The surface this binder covers is a broad, mostly helical face of a DUF3077 domain-containing protein from Pseudomonas. Alanines and larger hydrophobic side chains make up much of it, with serines and charged residues among them offering hydrogen bonds. The binder, a 66-residue miniprotein, lays two helices across that face.

The target sequence, which may be one domain of the full protein: MSRARPTLTTAQPFSVIGGKPLFSVNADVPAVDALEHASCLMECAARLSLTVATETAEGGEAFAVHYLAEMVKALIDSCASGAFYSEVKQ

The starting binder: MSKILIKLILITIRILIFYYGFFKAISSDDEEVKEENKEYLKKFSEALEKANKEVKEIIKILAEND

Computed backbone of the complex, before any changes:
């Protein structure tokens, strides 16, 4: 009798500067946890994007939205890769 | 086919489309481009909110299957 295995992240480098990634999503994190963090980041990014669009924002907020979007994409890609890997291994 | 995998791919594609335009917009010094970018930022915010609802649905599915 086997338990259902959770979907896990795969390593996902991102935020490449000068040919080198500054950050990476760690492998082997439960996808539920990674996606919960991605959801929180999306909420922050949505609010900041609207603030930049409707207020006199300096510029740091725009770059913050950019970095949040990169983090969200990397987390989701890592989970999608993990889901694909889980299906192939079966 | 896994519904979860397909949904994650669609969310990533949606984010990429708006993210690419957003990144290009914040890198410009052109005043006309900056003004157009405000409308894009509002649409980006809306796209993020919609994508987040889809992510929350996926979280529920994954949590129920553990």
């Amino acid at each position: 009798m086997s338990r259902a295995r959770p979907t896990l992240t795969t390593a996902q480098p991102f935020s490449v500067i000068g040919g080198k990634p500054l950050f990476s999503v760690n492998a082997d994190v439960p996808a539920v946890d990674a996606l919960e963090h991605a959801s929180c980041l999306m909420e922050c990014a949505a609010r900041l994007s609207l603030t930049v669009a409707t207020e006199t924002a300096e510029g740091g907020e725009a770059f913050a939205v950019h970095y949040l979007a990169e983090m969200v994409k990397a987390l989701i890609d890592s989970c999608a890769s993990g889901a694909f890997y889980s299906e192939v291994k079966q | 086919m896994s519904k979860i995998l397909i949904k994650l791919i669609l969310i990533t594609i949606r984010i990429l489309i708006f993210y690419y335009g957003f990144f290009k917009a914040i890198s410009s010094d052109d005043e006309e481009v900056k003004e157009e970018n405000k409308e894009y930022l509002k649409k980006f915010s809306e796209a993020l909110e919609k994508a987040n609802k889809e992510v929350k649905e996926i979280i529920k599915i994954l949590a129920e299957n553990d």

Each trial makes one or two replacements in the running best, which at first is this starting binder. All the structures and outcomes here are predictions, and none has been checked by experiment.

What does E49Q do in the binder's second helix? The replacement is computed to be neutral. Glutamate and glutamine both just graze the target's A46, so the charge seems to matter little here. The starting binder remains the running best.

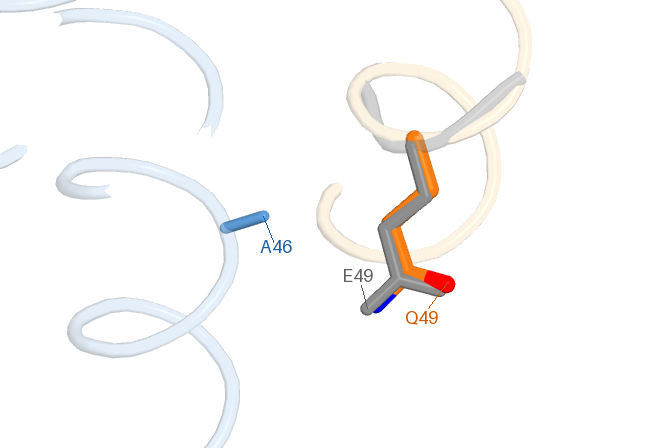
E49Q beside the target's A46, with the old side chain in gray, the new one in orange and the target residue in blue. Dashes in these pictures mark polar contacts in a single prediction; the text counts only contacts that most of the models share.

How about L16M in the first helix, paired with N65F near the binder's C-terminus? The computed result is essentially unchanged, and neither is kept. Methionine rests against the target's K73 as leucine does, while position 65 trades a glancing contact with the target's A4 for one with R3.

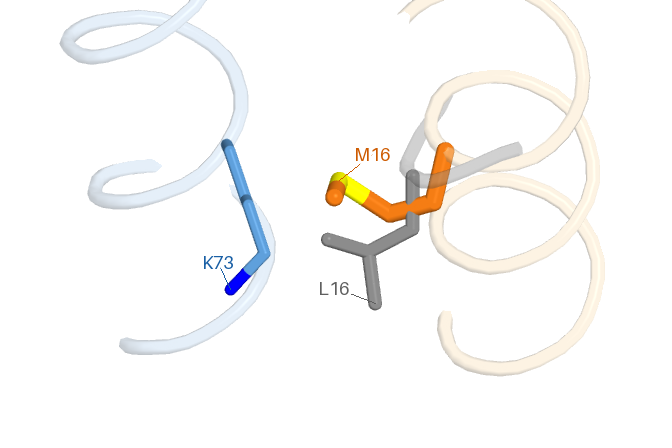
L16M next to the target's K73.

What comes of combining T12S in the first helix with A51N in the second? The pair is computed to be favorable, and both enter the running best. Threonine leans on the target's K73 and hydrogen-bonds to D77, whereas serine hydrogen-bonds to both. Position 51 only brushes the target's M42 either way. Elsewhere, binder F44 gains contact with target S49, and binder N52 loses its hydrogen bond to target E43. Serine's added bond is a plausible source of the gain, though neither replacement is tested alone.

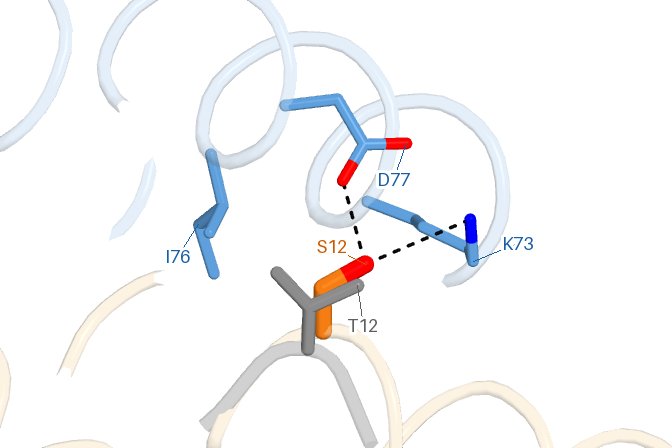
T12S with the target's K73, I76 and D77.

How does the second helix take L41I and L48A? Together they are computed to be unfavorable, so both leucines stay. L41 lies against the target's V52 and A53 and makes a backbone hydrogen bond to S49; isoleucine retains only the A53 contact. L48 covers the target's A45 and A46, while alanine scarcely reaches M42 and A46. Looser packing at either position could explain the result.

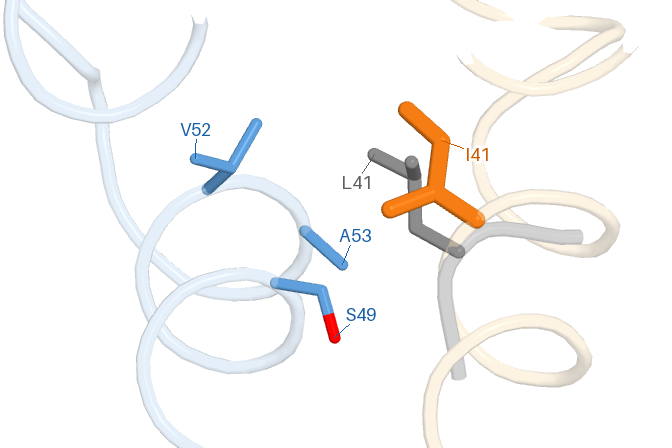
L41I with the target's S49, V52 and A53.

What happens with I59Y, farther along that helix? It is computed to be neutral and is not carried forward. Tyrosine sits against the target's L35 and E36, just as isoleucine does. The site appears to have room for a ring, but even new contacts nearby, such as binder A63 against target V32, bring no clear benefit.

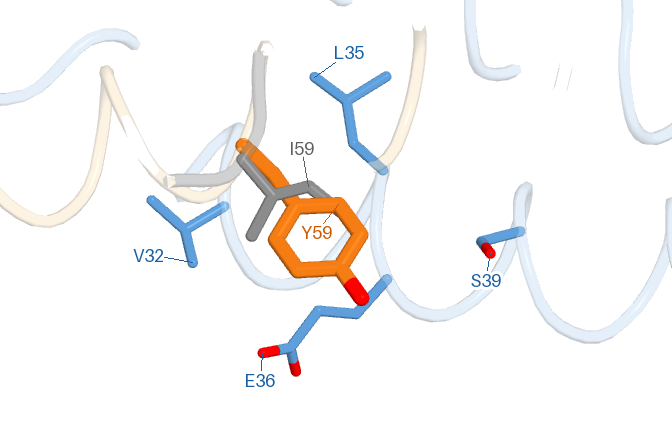
I59Y among the target's V32, L35, E36 and S39.

What about I6K and A47V, one in each helix? The prediction hardly moves, and the running best stands. Neither position holds a lasting contact with the target before or after, which probably explains the tolerance. Binder F44 loses touch with target S49 at no evident cost.

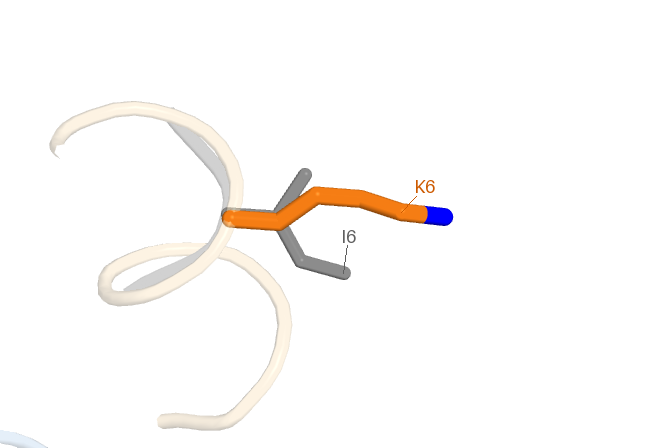
I6K, with no target residue close enough to draw.

How does V55E fare in the second helix? This one is computed to be unfavorable and is dropped. Valine nestles against the target's hydrophobic L35 and M42. Glutamate keeps L35 but meets S39 in place of M42, and other contacts slip, including binder I26 against target A62. A likely reason is the cost of taking a charged group out of water and into greasy surroundings.

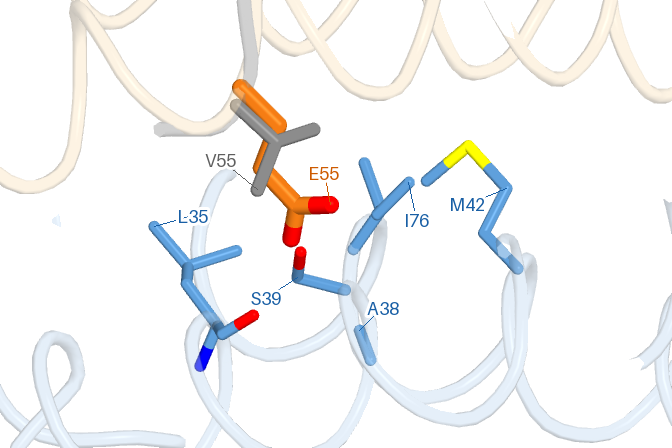
V55E with the target's L35, A38, S39, M42 and I76.

What if a leucine in each helix becomes aromatic, through L8F and L41F? The combination is computed to be neutral, so the leucines remain. At position 8, phenylalanine keeps the target's L35, C79 and A80 but loses I76. At position 41, it preserves leucine's contacts and adds the target's A62. Contacts around binder F22 and I26 reshuffle, suggesting that the interface adjusts to the extra bulk without profiting from it.

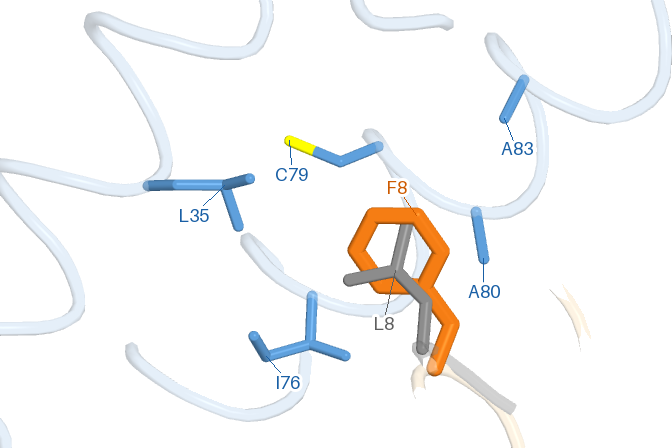
L8F with the target's L35, I76, C79, A80 and A83.

What is the effect of L5I, early in the first helix, together with N37L in the second? It is computed to be favorable, and both are carried forward. Position 5 stays against the target's F84 while shifting from A80 to A83. Position 37 has no persistent target partner in either form. Other contacts appear, including binder I26 against target F63. The branched isoleucine may fit its hydrophobic patch better, or leucine may steady the second helix, but the trial cannot separate the two.

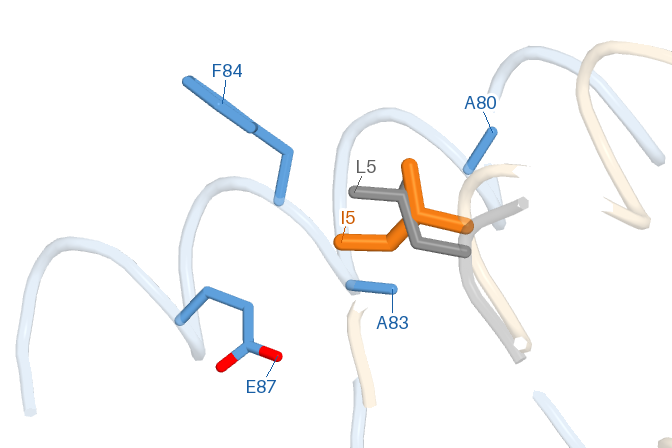
L5I with the target's A80, A83, F84 and E87.

How does I15L play out in the middle of the first helix? Its computed effect is neutral, and isoleucine stays. I15 only skims the target's A69, V72, K73 and I76, while leucine settles against V72 and K73. Closer contact does not always make a better design.

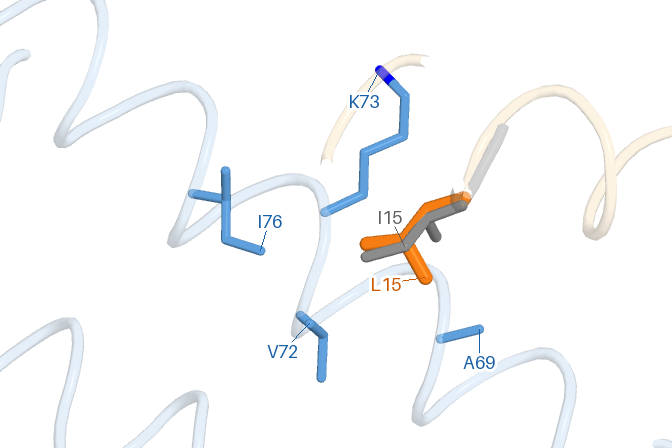
I15L facing the target's A69, V72, K73 and I76.

Where do L48I and V55R, both in the second helix, take the design? They are computed to be strongly unfavorable and are discarded. In the running best, L48 meets the target's A45 and A46, and V55 meets its L35 and M42. With the replacements, the binder can no longer be placed reliably, so there are no new contacts to interpret. A charge at position 55 is a reasonable suspect given V55E, although L48I may contribute.

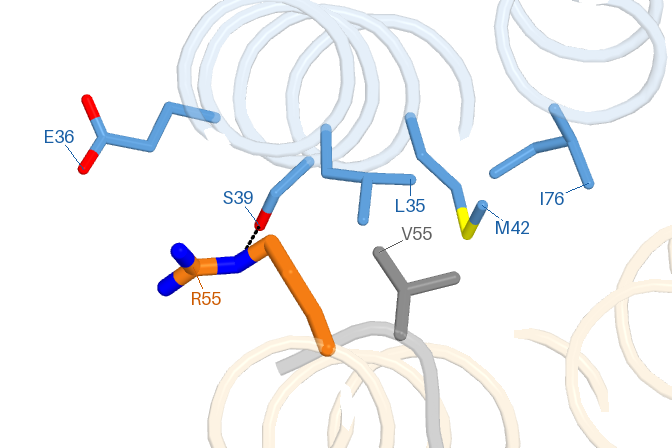
V55R with the target's L35, E36, S39, M42 and I76.

What does Y19M do in the first helix? The replacement is computed to be favorable and joins the running best. Tyrosine both touches and hydrogen-bonds to the target's H66 and E70. Methionine gives up those bonds and lies against A69 and E70. The gain belongs to this replacement alone, perhaps because a flexible, nonpolar chain fits over the small alanine more comfortably than a rigid ring. Hydrogen bonds can also be worth less than they look, since their partners could bond to water instead.

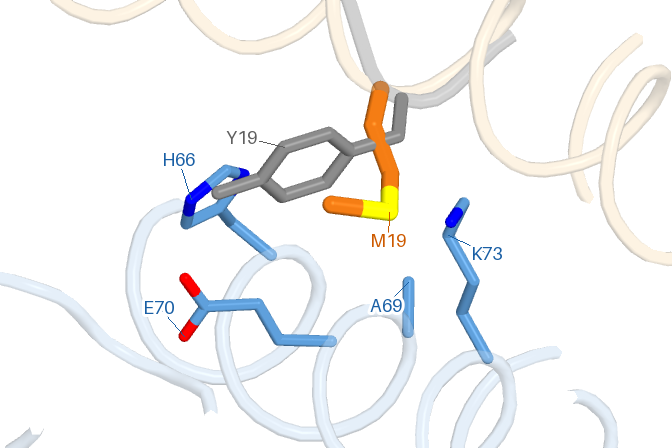
Y19M with the target's H66, A69, E70 and K73.

And S45Y, in the middle of the second helix? It is computed to be unfavorable, so serine stays. Serine tucks against the target's A46 and hydrogen-bonds to its backbone. Tyrosine reaches both A46 and L50 but loses that bond, and the backbone hydrogen bond from binder L41 to target S49 goes too. The ring may prop apart surfaces that otherwise sit close together.

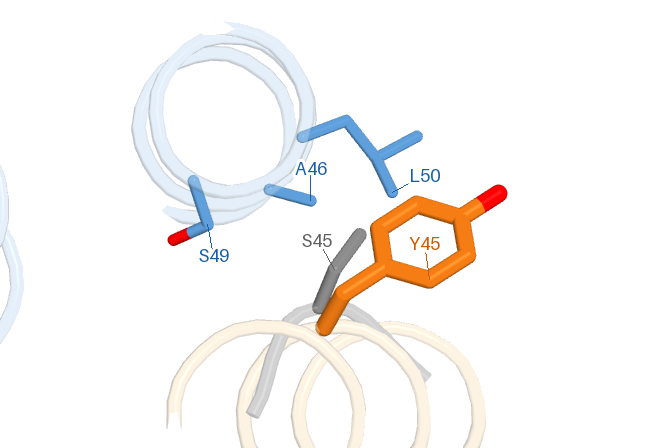
S45Y with the target's A46, S49 and L50.

What happens when S45Y comes with K38R, earlier in the same helix? This pair is also computed to be unfavorable and is set aside. Arginine touches the target's A53 just as lysine does, while the same hydrogen bonds to the target's A46 and S49 disappear. The repeated pattern points to the tyrosine.

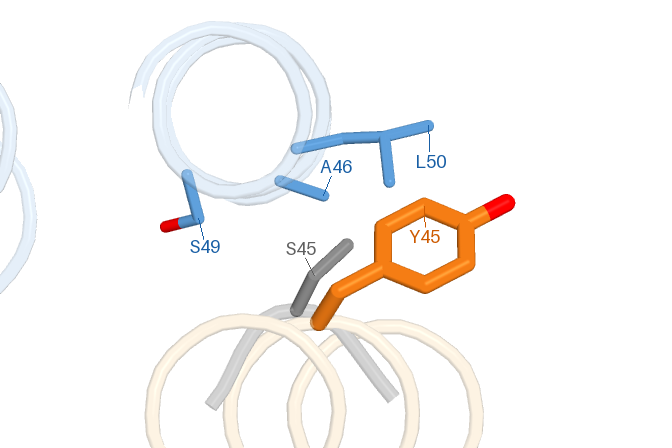
S45Y, from the pairing with K38R, beside the target's A46, S49 and L50.

How does the second helix respond to L41M? The change is computed to be neutral and is not kept. Methionine preserves leucine's contacts with the target's S49, V52 and A53, including the backbone hydrogen bond. It also reaches the target's V65, but binder F22 loses that same partner, so the changes may cancel.

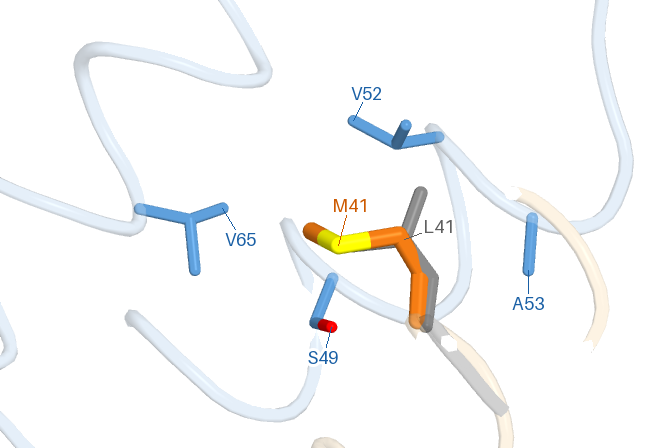
L41M with the target's S49, V52, A53 and V65.

What does K38R do by itself? The computed outcome is neutral, and lysine remains. Both long, positively charged side chains rest against the target's A53. That supports reading S45Y as the costly half of the earlier pair.

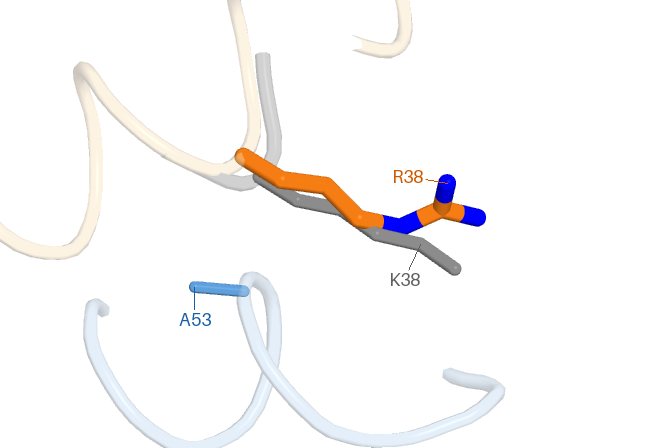
K38R next to the target's A53.

What follows from L8N and I15V, both in the first helix? The result is computed to be strongly unfavorable, and neither is kept. L8 sits among the target's L35, I76, C79 and A80, and I15 lightly touches the stretch around its V72. Neither new side chain keeps a consistent hold on the target. Putting polar asparagine at a hydrophobic anchor is the likelier cause, though the shorter valine may share the blame.

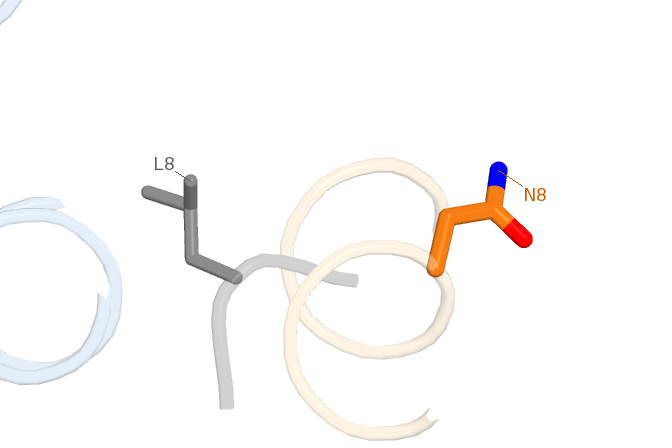
L8N, with the old binder laid onto the new pose and no target residue close enough to draw.

What about reversing a charge in the second helix with E46K? It is computed to be neutral, leaving the running best as it is. Neither glutamate nor lysine engages the target in a sustained way, so the interface probably feels little of the swap.

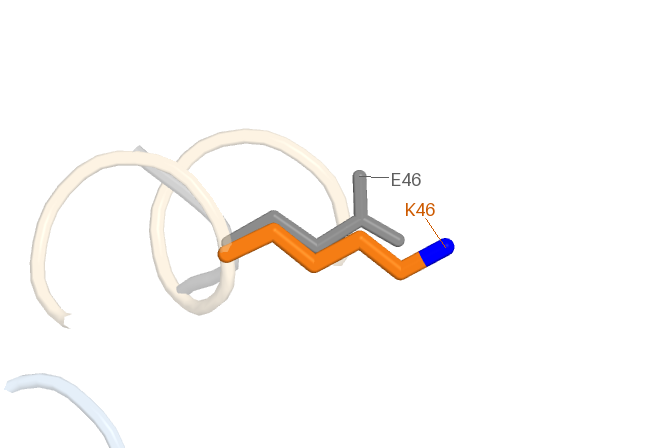
E46K, with no target residue near enough to show.

The best design overall carries L5I, T12S, Y19M, N37L and A51N. It is computed to be far more favorable than the starting binder, and its interface is predicted with confidence.

Its sequence: MSKIIIKLILISIRILIFMYGFFKAISSDDEEVKEELKEYLKKFSEALEKNNKEVKEIIKILAEND

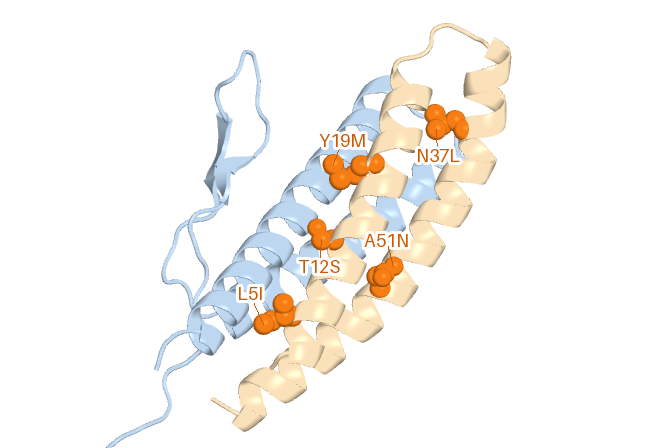
The final complex, with the target in pale blue, the binder in pale orange and the side chains that differ from the start as orange spheres.

Against this target, the predictions favor two helices with well-fitted hydrophobic side chains and small polar residues at particular spots. On the binder's first helix, I5 meets the target's A83 and F84, L8 fills the patch around its L35 and I76, and F22 and I26 cover the area around its A62. Methionine is preferred to tyrosine at binder position 19. Serine suits position 12, bonding to the target's K73 and D77, although it and I5 each arrive with a second replacement.

On the second helix, the predictions favor a side chain at position 41 that reaches the target's V52 and preserves the backbone bond to S49, as leucine, methionine and phenylalanine all do. They also favor keeping the small serine at 45 and the leucine at 48, both against the target's A46, and a nonpolar valine at 55 against its L35 and M42. Binder positions 6, 46, 47 and 49 appear tolerant of the replacements tried. The changes to avoid are a bulky ring at 45 and a charge at 55, along with, on the evidence of paired replacements, a polar residue at 8 and a loss of reach at 41 or 48.